# Side chains at the interface of a minibinder and a fimbrial assembly protein

Our target was a fimbrial assembly protein from Pseudomonas.

Target sequence: MSRETLVMKLFKFVAPLWAMTLTPAFAVNAVHHDLQLSATVKAAEFRVDPIGHWPERTRLTYLPEADDFSEFSRDLDIKSTVGGVQVRQTSNFRLVDENNQVNEELDLLVAISGAGGAGGLVPGDGTPLVLMEAPGWADFNVALWTERAIPPGQRLTPGSYSADLNLLFEVLAP

Starting minibinder sequence: MEFEYESDDGVKVIIKELNDKKVRATGIQDDNKLTFEVQKPPDFKKKVRYLYHFQLRAFKKAQ

Predicted complex (target, then binder):
């Protein structure tokens, strides 16, 4: 859809000069000002662009000997001219084994943060996280990690687990 | 309500509930300080430890 620049002349707002007492001699000089207004409506833009290589699928590997997981982190460039931006998870984000059984020893988390302290944890229940409250252009870090949900001193069960992360970025509705 | 944590390498993290919607997370080490005012997660009290790790990670990345 194309948009046109609006140009309006304010011809109707220029009144003839009434020169009752200030007219020199017997000639009346009218001063006429034309004002040409122009305005540009910029195209709306909403984009979320990966910075660097983003895999289509994230796979986390547990290392039983270290009892640790590696963090996964990637950056995004987000621009919106139409409103603020929020993000939500649109599916269950959980670790499952090869038999599709949920791993209950680890909580799986995603957080998004930006310059100026915006962001936070992306809720797992579909509640949105607000990233920008107004139109803007900024970079954000997306981080994925696990938290142990078993007692201290116990070790996690060895195995291979995977999860899918589905994020929906939306313009904030007024 | 306020929670305080300290990491093994000496980063202090303070998680403070500001109101129904916002939480302030502050990381401090030596002369360095990083503050976030983040959205309060649902079930905040059970998730304070996650906010600690979020803040600690962000603090270390900013160094």
């Amino acid at each position: 859809m194309s948009r046109e620049t609006l140009v309006m002349k304010l011809f109707k707002f220029v009144a003839p000069l009434w020169a009752m007492t200030l007219t020199p001699a017997f000639a009346v000089n009218a001063v006429h000002h034309d004002l040409q207004l122009s305005a540009t409506v910029k195209a709306a833009e909403f984009r979320v662009d990966p910075i660097g290589h983003w895999p289509e699928r994230t796979r986390l590997t547990y290392l039983p000997e270290a009892d640790d997981f590696s963090e996964f982190s990637r950056d995004l460039d987000i621009k919106s001219t139409v409103g603020g931006v929020q993000v939500r998870q649109t599916s269950n984000f959980r670790l499952v084994d090869e038999n599709n059984q949920v791993n209950e020893e680890l909580d799986l988390l995603v957080a998004i943060s930006g310059a100026g302290g915006a962001g936070g944890l992306v809720p797992g229940d579909g509640t949105p996280l607000v990233l920008m409250e107004a139109p803007g252009w900024a970079d954000f870090n997306v981080a994925l990690w696990t938290e142990r949900a078993i007692p201290p001193g116990q070790r996690l069960t060895p195995g291979s687990y995977s999860a899918d992360l589905n994020l929906l970025f939306e313009v904030l509705a007024p | 309500m306020e929670f305080e944590y300290e990491s093994d390498d000496g980063v202090k993290v303070i998680i403070k509930e500001l109101n129904d919607k916002k939480v302030r997370a502050t990381g401090i080490q030596d002369d360095n300080k990083l503050t976030f005012e983040v959205q309060k997660p649902p079930d905040f009290k059970k998730k304070v430890r996650y906010l600690y790790h979020f803040q600690l990670r962000a603090f270390k990345k900013a160094q």

Every structure and every effect on binding here came from computed models of the complex, and none was measured.

## The fourth strand and its neighboring loop

The first trial paired Gln39→Glu, on the binder's fourth strand, with Lys61→Gln, on its helix, and was predicted to destabilize the complex greatly. Gln39 had hydrogen-bonded to the target's backbone at Gly119, Pro128 and Val130, while Lys61 had formed a salt bridge with target Asp75. The variant could not be placed reliably, and neither replacement could be blamed alone. The starting sequence remained our working design.

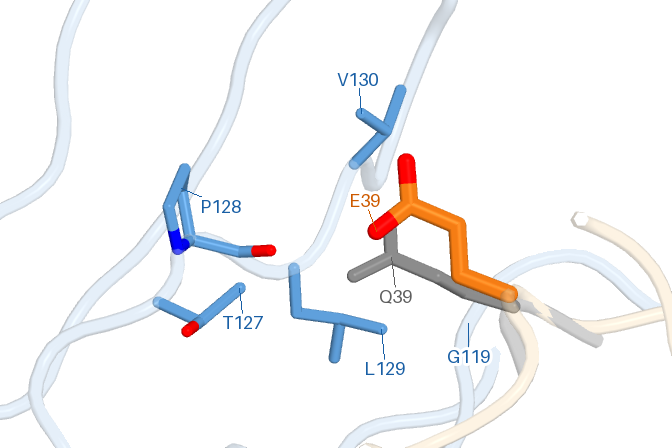
Gln39→Glu laid onto the earlier pose, with the old side chain gray, the new one orange, and target Gly119, Pro128, Leu129 and Val130 blue. Each close-up shows one of several predicted models, with close polar atoms joined by dashes; the discussion ignores those that don't recur across predictions.

Next door, Val38→Gln was expected to hurt. Valine had rested against target Gly119 and Gly120, whereas glutamine left the binding arrangement uncertain. Glycines leave their backbone exposed, and a compact, nonpolar side chain may have suited that surface better.

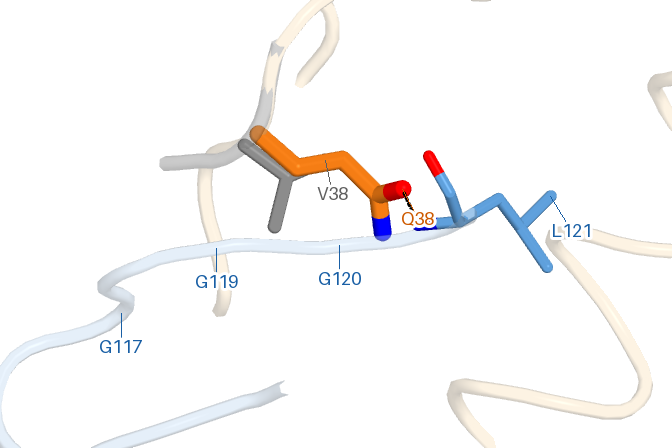
Val38→Gln near target Gly117, Gly119, Gly120 and Leu121.

With Pro42→Val in the following loop and Lys61→Asp on the helix, the binder was predicted to bind far more weakly. Pro42 had touched target Pro123, and Lys61 had paired with target Asp75. No dependable pose emerged. A looser loop or repulsion between the aspartates could each have contributed.

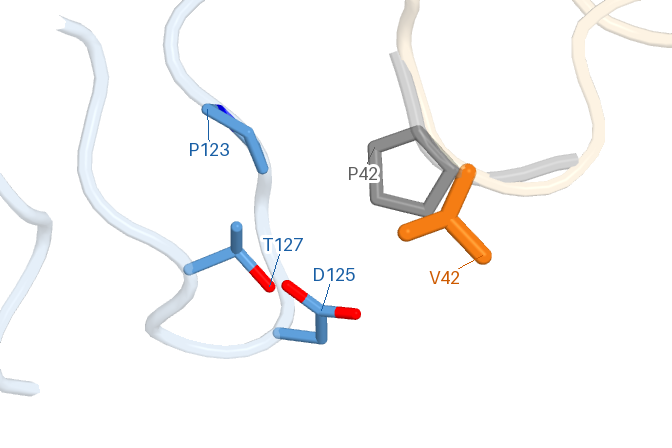
Pro42→Val overlaid on the earlier pose, with target Pro123, Asp125 and Thr127.

## The acidic residues, leucines and glycine loop

Lys22→Arg, on the third strand, came with Arg57→Glu, on the helix, and together they were expected to hurt badly. The original residues had formed salt bridges with target Glu133 and Glu71, respectively. Reversing the charge opposite Glu71 seemed the likelier culprit, but with two replacements and no trustworthy pose, that remained an inference.

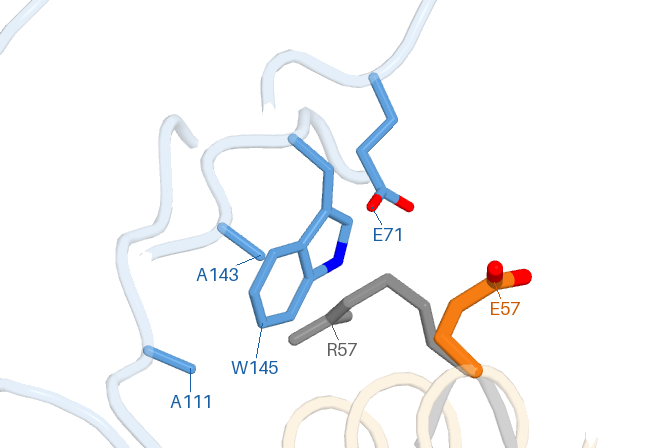
Arg57→Glu overlaid on the earlier pose, with target Glu71, Ala143 and Trp145.

Earlier in the helix, Tyr50→Met was predicted to destabilize the complex severely. Tyrosine had lain against target Leu109, Leu121 and Glu147 and hydrogen-bonded to Asp107. The variant had no settled placement. Methionine could suit the leucines, but it lacked a hydroxyl for the nearby acids.

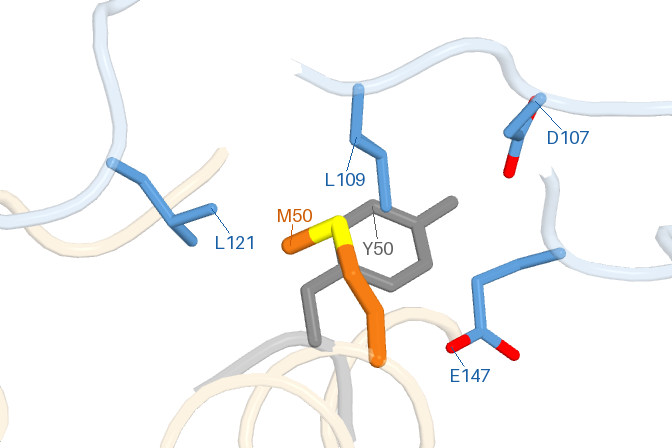
Tyr50→Met among target Asp107, Leu109, Leu121 and Glu147.

What about Tyr50→Gln? That variant was predicted to bind more weakly than the working design. Glutamine still touched target Leu109, Leu121 and Glu147, but the hydrogen bond to Asp107 disappeared, and binder Pro41 lost contact with target Leu121. Polarity alone was apparently insufficient.

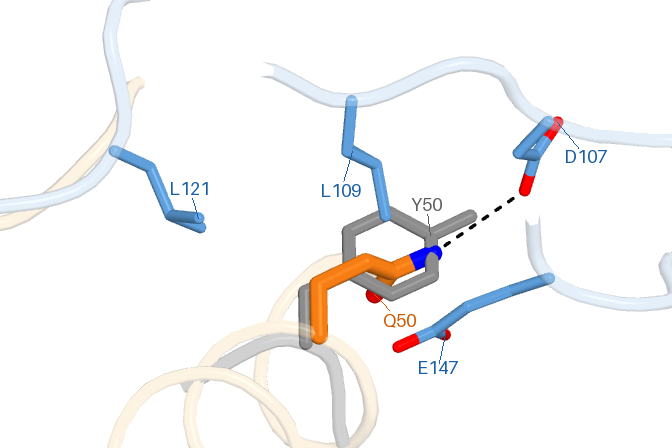
Tyr50→Gln with target Asp107, Leu109, Leu121 and Glu147.

Back on the fourth strand, Val38→Tyr was expected to hurt a great deal. Valine's fit against target Gly119 and Gly120 gave way to an unresolved pose. Taken with the glutamine result, this suggested little room for larger side chains against the glycine loop.

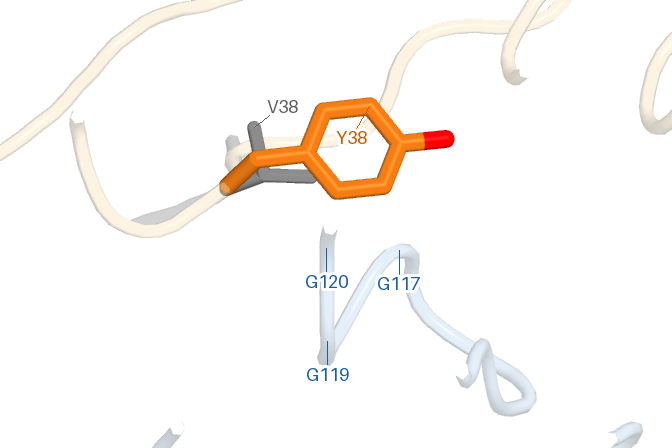
Val38→Tyr overlaid on the earlier pose, beside target Gly117, Gly119 and Gly120.

On the third strand, Lys22→Asn was predicted to destabilize the complex. A short, neutral asparagine could not reproduce lysine's salt bridge with target Glu133. That offered a plausible reason, although the model was too uncertain to show new contacts.

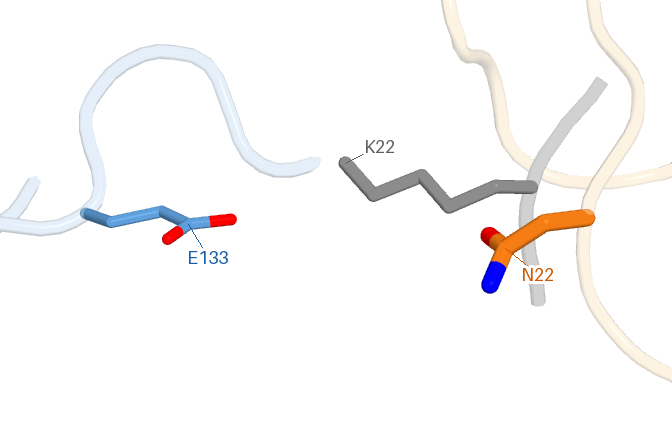
Lys22→Asn opposite target Glu133.

The helix variant Arg57→Val was predicted to bind much more weakly. Arginine had paired with target Glu71 and leaned against Ala143, while valine yielded no convincing placement. Simply removing the charge and reach, without introducing an acid, appeared costly.

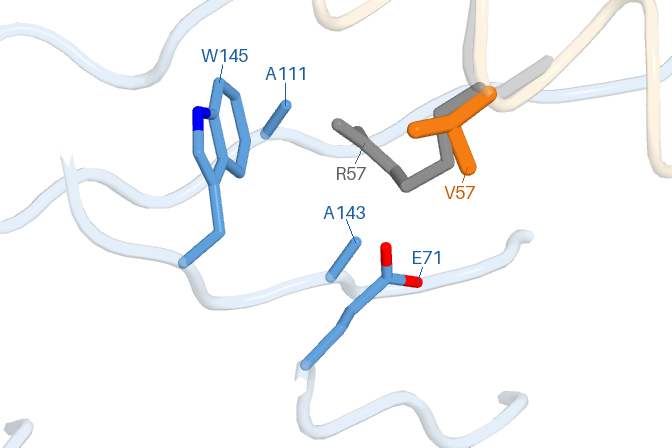
Arg57→Val overlaid on the earlier pose, near target Glu71, Ala143 and Trp145.

Then came Tyr50→Ser, which was predicted to stabilize the complex. Serine kept contact with target Leu109 and Leu121 and hydrogen-bonded to Glu147 instead of Asp107. Nearby, binder His53 gained contact with target Trp145, while binder Arg57 lost target Ala143. Keeping a hydroxyl while shedding the ring may have let the helix settle more comfortably. This became the working design.

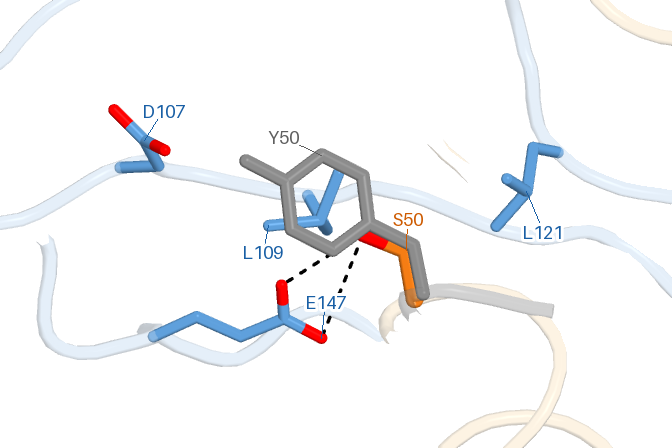
Tyr50→Ser among target Asp107, Leu109, Leu121 and Glu147.

## The target backbone around Pro128 and Val130

With Ser50 in place, Gln39→Ser was expected to hurt substantially. Glutamine had bonded to the target backbone and touched Leu129, but serine made no lasting contact. Binder His53 also lost its hold on target Glu147. New contacts elsewhere, including a hydrogen bond from binder Arg57 to target Asn141, did not compensate. Serine was probably too short to reach Pro128 and Val130.

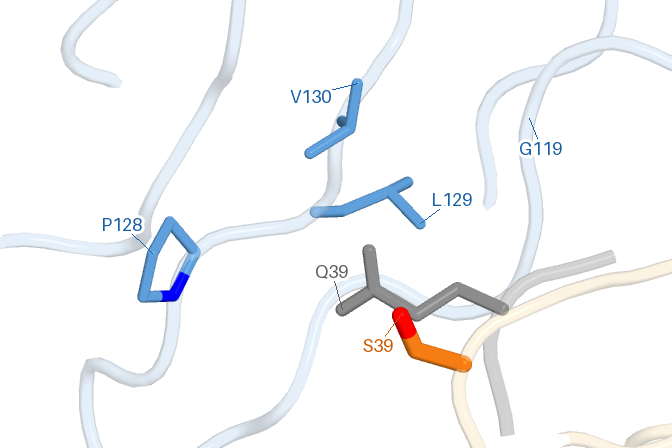
Gln39→Ser facing target Gly119, Pro128, Leu129 and Val130.

When Gln39→Ser was combined with Lys61→Arg, the binder was predicted to bind more weakly than the working design, though by less than with Ser39 alone. Ser39 again failed to engage. Lys61 had only grazed target Ser73 and Asn141 in the working design, whereas arginine touched Asn141 and formed a salt bridge with Asp75. Arginine thus seemed to offset part of the loss, but neither replacement was kept.

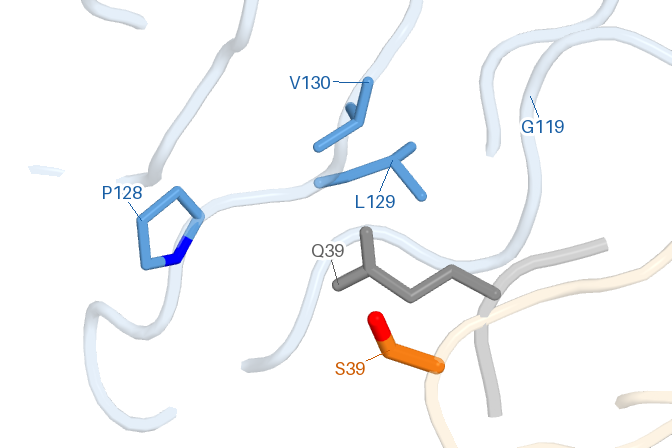
Gln39→Ser in the paired variant, with target Gly119, Pro128, Leu129 and Val130.

## The helix face and the surface around target Ser113

Ser50→Val was predicted to destabilize the complex sharply. Serine had touched the target's leucines while bonding to Glu147, and valine left no reliable pose. Losing the hydroxyl probably mattered, and valine's branching close to the backbone also tends to suit helices poorly.

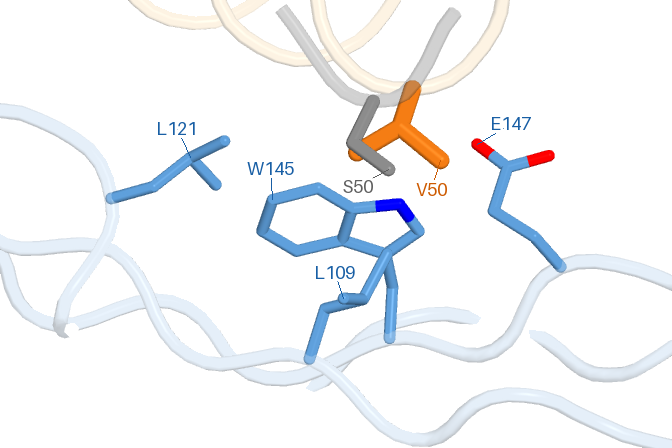
Ser50→Val beside target Leu109, Leu121, Trp145 and Glu147.

Two helix replacements, Leu51→Trp and Arg57→Phe, were together expected to hurt greatly. Leu51 had met target Leu121, and Arg57 had touched target Trp145 while pairing with Glu71. The variant's placement was doubtful, so crowding by tryptophan could not be separated from loss of the salt bridge.

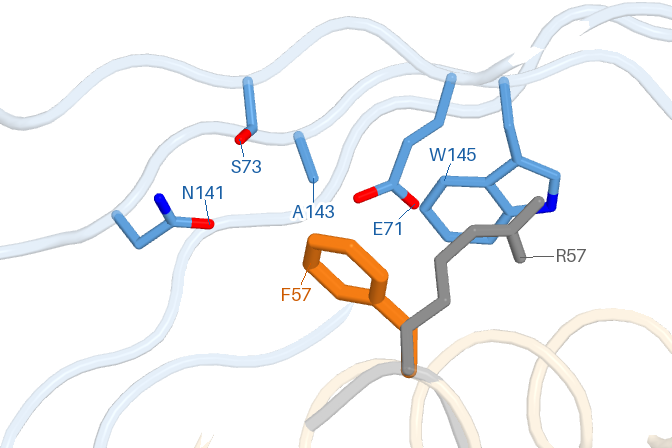
Arg57→Phe overlaid on the earlier pose, with target Glu71, Ser73, Asn141, Ala143 and Trp145.

Combining Phe36→Tyr on the fourth strand with Ser50→Leu gave a design predicted to bind far more weakly. Phe36 had covered target Ser113 and Gly117, and Ser50 had bonded to target Glu147. No clear arrangement emerged. Leucine's missing hydroxyl fitted the earlier pattern, though Tyr36 could also have contributed.

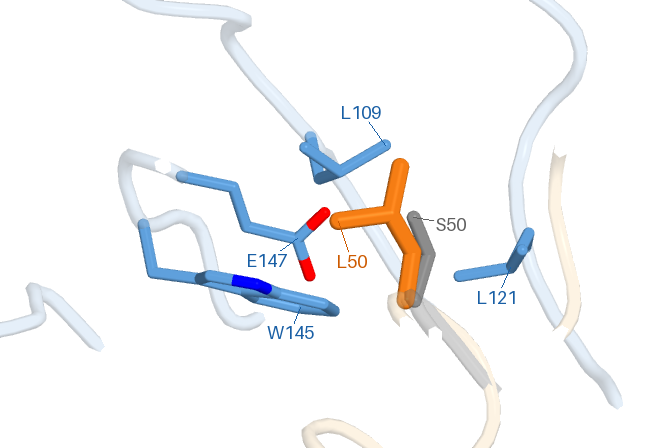
Ser50→Leu overlaid on the earlier pose, among target Leu109, Leu121, Trp145 and Glu147.

On its own, Phe36→Gln was expected to help. Glutamine retained target Gly117 but gave up Ser113. Meanwhile, binder Arg57 gained hydrogen bonds to target Ser73 and Asn141 and exchanged contact with Trp145 for Ala143, while binder Pro41 left target Leu121. The benefit may have been indirect, with removal of the ring allowing the helix to shift. Gln36 joined Ser50 in the working design.

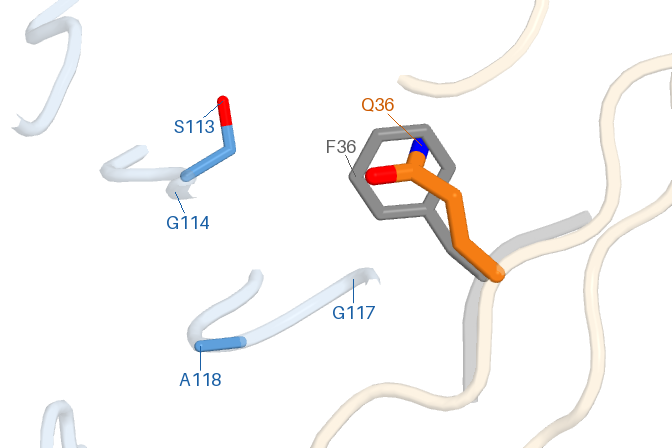
Phe36→Gln near target Ser113, Gly114, Gly117 and Ala118.

On that background, Ser50→Lys was predicted to destabilize the complex greatly. Serine's bond to target Glu147 was replaced by no dependable arrangement. A positive charge might have looked attractive beside that acid, but a long, charged side chain perhaps fitted poorly against target Leu109 and Leu121.

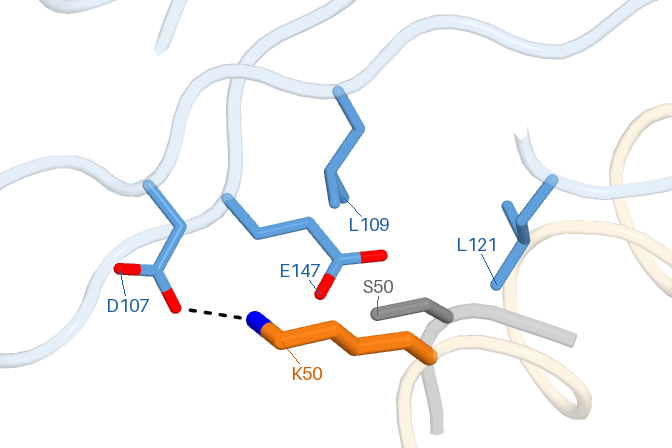
Ser50→Lys with target Asp107, Leu109, Leu121 and Glu147.

With Ala25→Leu on the third strand and Ala58→Asn on the helix, the binder was predicted to bind more tightly. Neither alanine had consistently touched the target, nor did Leu25, and Asn58 only brushed target Ser113. Elsewhere, binder Pro41 regained target Leu121, and binder His53 traded contact with target Glu147 for a hydrogen bond to Glu71. Binder Gln39 lost its backbone bond to target Gly119, and binder Pro42 left target Thr127. These mixed shifts did not clearly explain the result or single out either replacement. Both were kept.

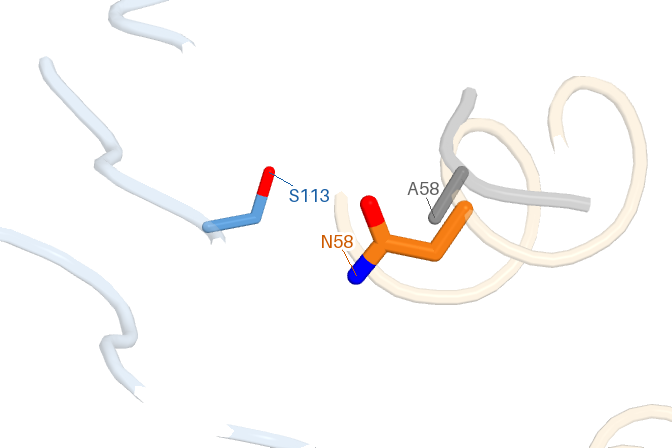
Ala58→Asn beside target Ser113.

## The interface as a whole

The best design of the series carried Ala25→Leu, Phe36→Gln, Tyr50→Ser and Ala58→Asn, and it was predicted to bind far more tightly than the start.

Final sequence: MEFEYESDDGVKVIIKELNDKKVRLTGIQDDNKLTQEVQKPPDFKKKVRSLYHFQLRNFKKAQ

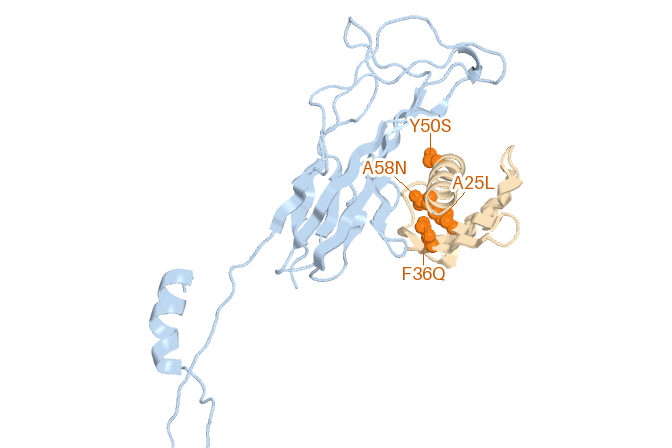
The final complex, with the target pale blue, the binder pale orange, and side chains differing from the start shown as orange spheres.

So what did this target want? On the binder's helix, the predictions favored a small, hydroxyl-bearing residue at position 50, touching target Leu109 and Leu121 while bonding to Glu147. Tyrosine was the runner-up, and glutamine, lysine and purely nonpolar residues were choices to avoid. They favored a long, positive arginine at binder position 57, opposite target Glu71, since every variant that removed it fared much worse. Binder Leu51 and Phe54 supplied nonpolar contact, and Arg49 and His53 added hydrogen bonds, though none was tested alone.

On the binder's strands, the predictions favored compact Val38 against the target's glycines, Gln39 with the reach to bond to the target backbone, and glutamine over phenylalanine at position 36. They also preferred lysine to asparagine at position 22, although its salt bridge was absent from the final interface. What they most clearly disfavored on these strands was a bulky ring at position 38 or a shortened side chain at position 39.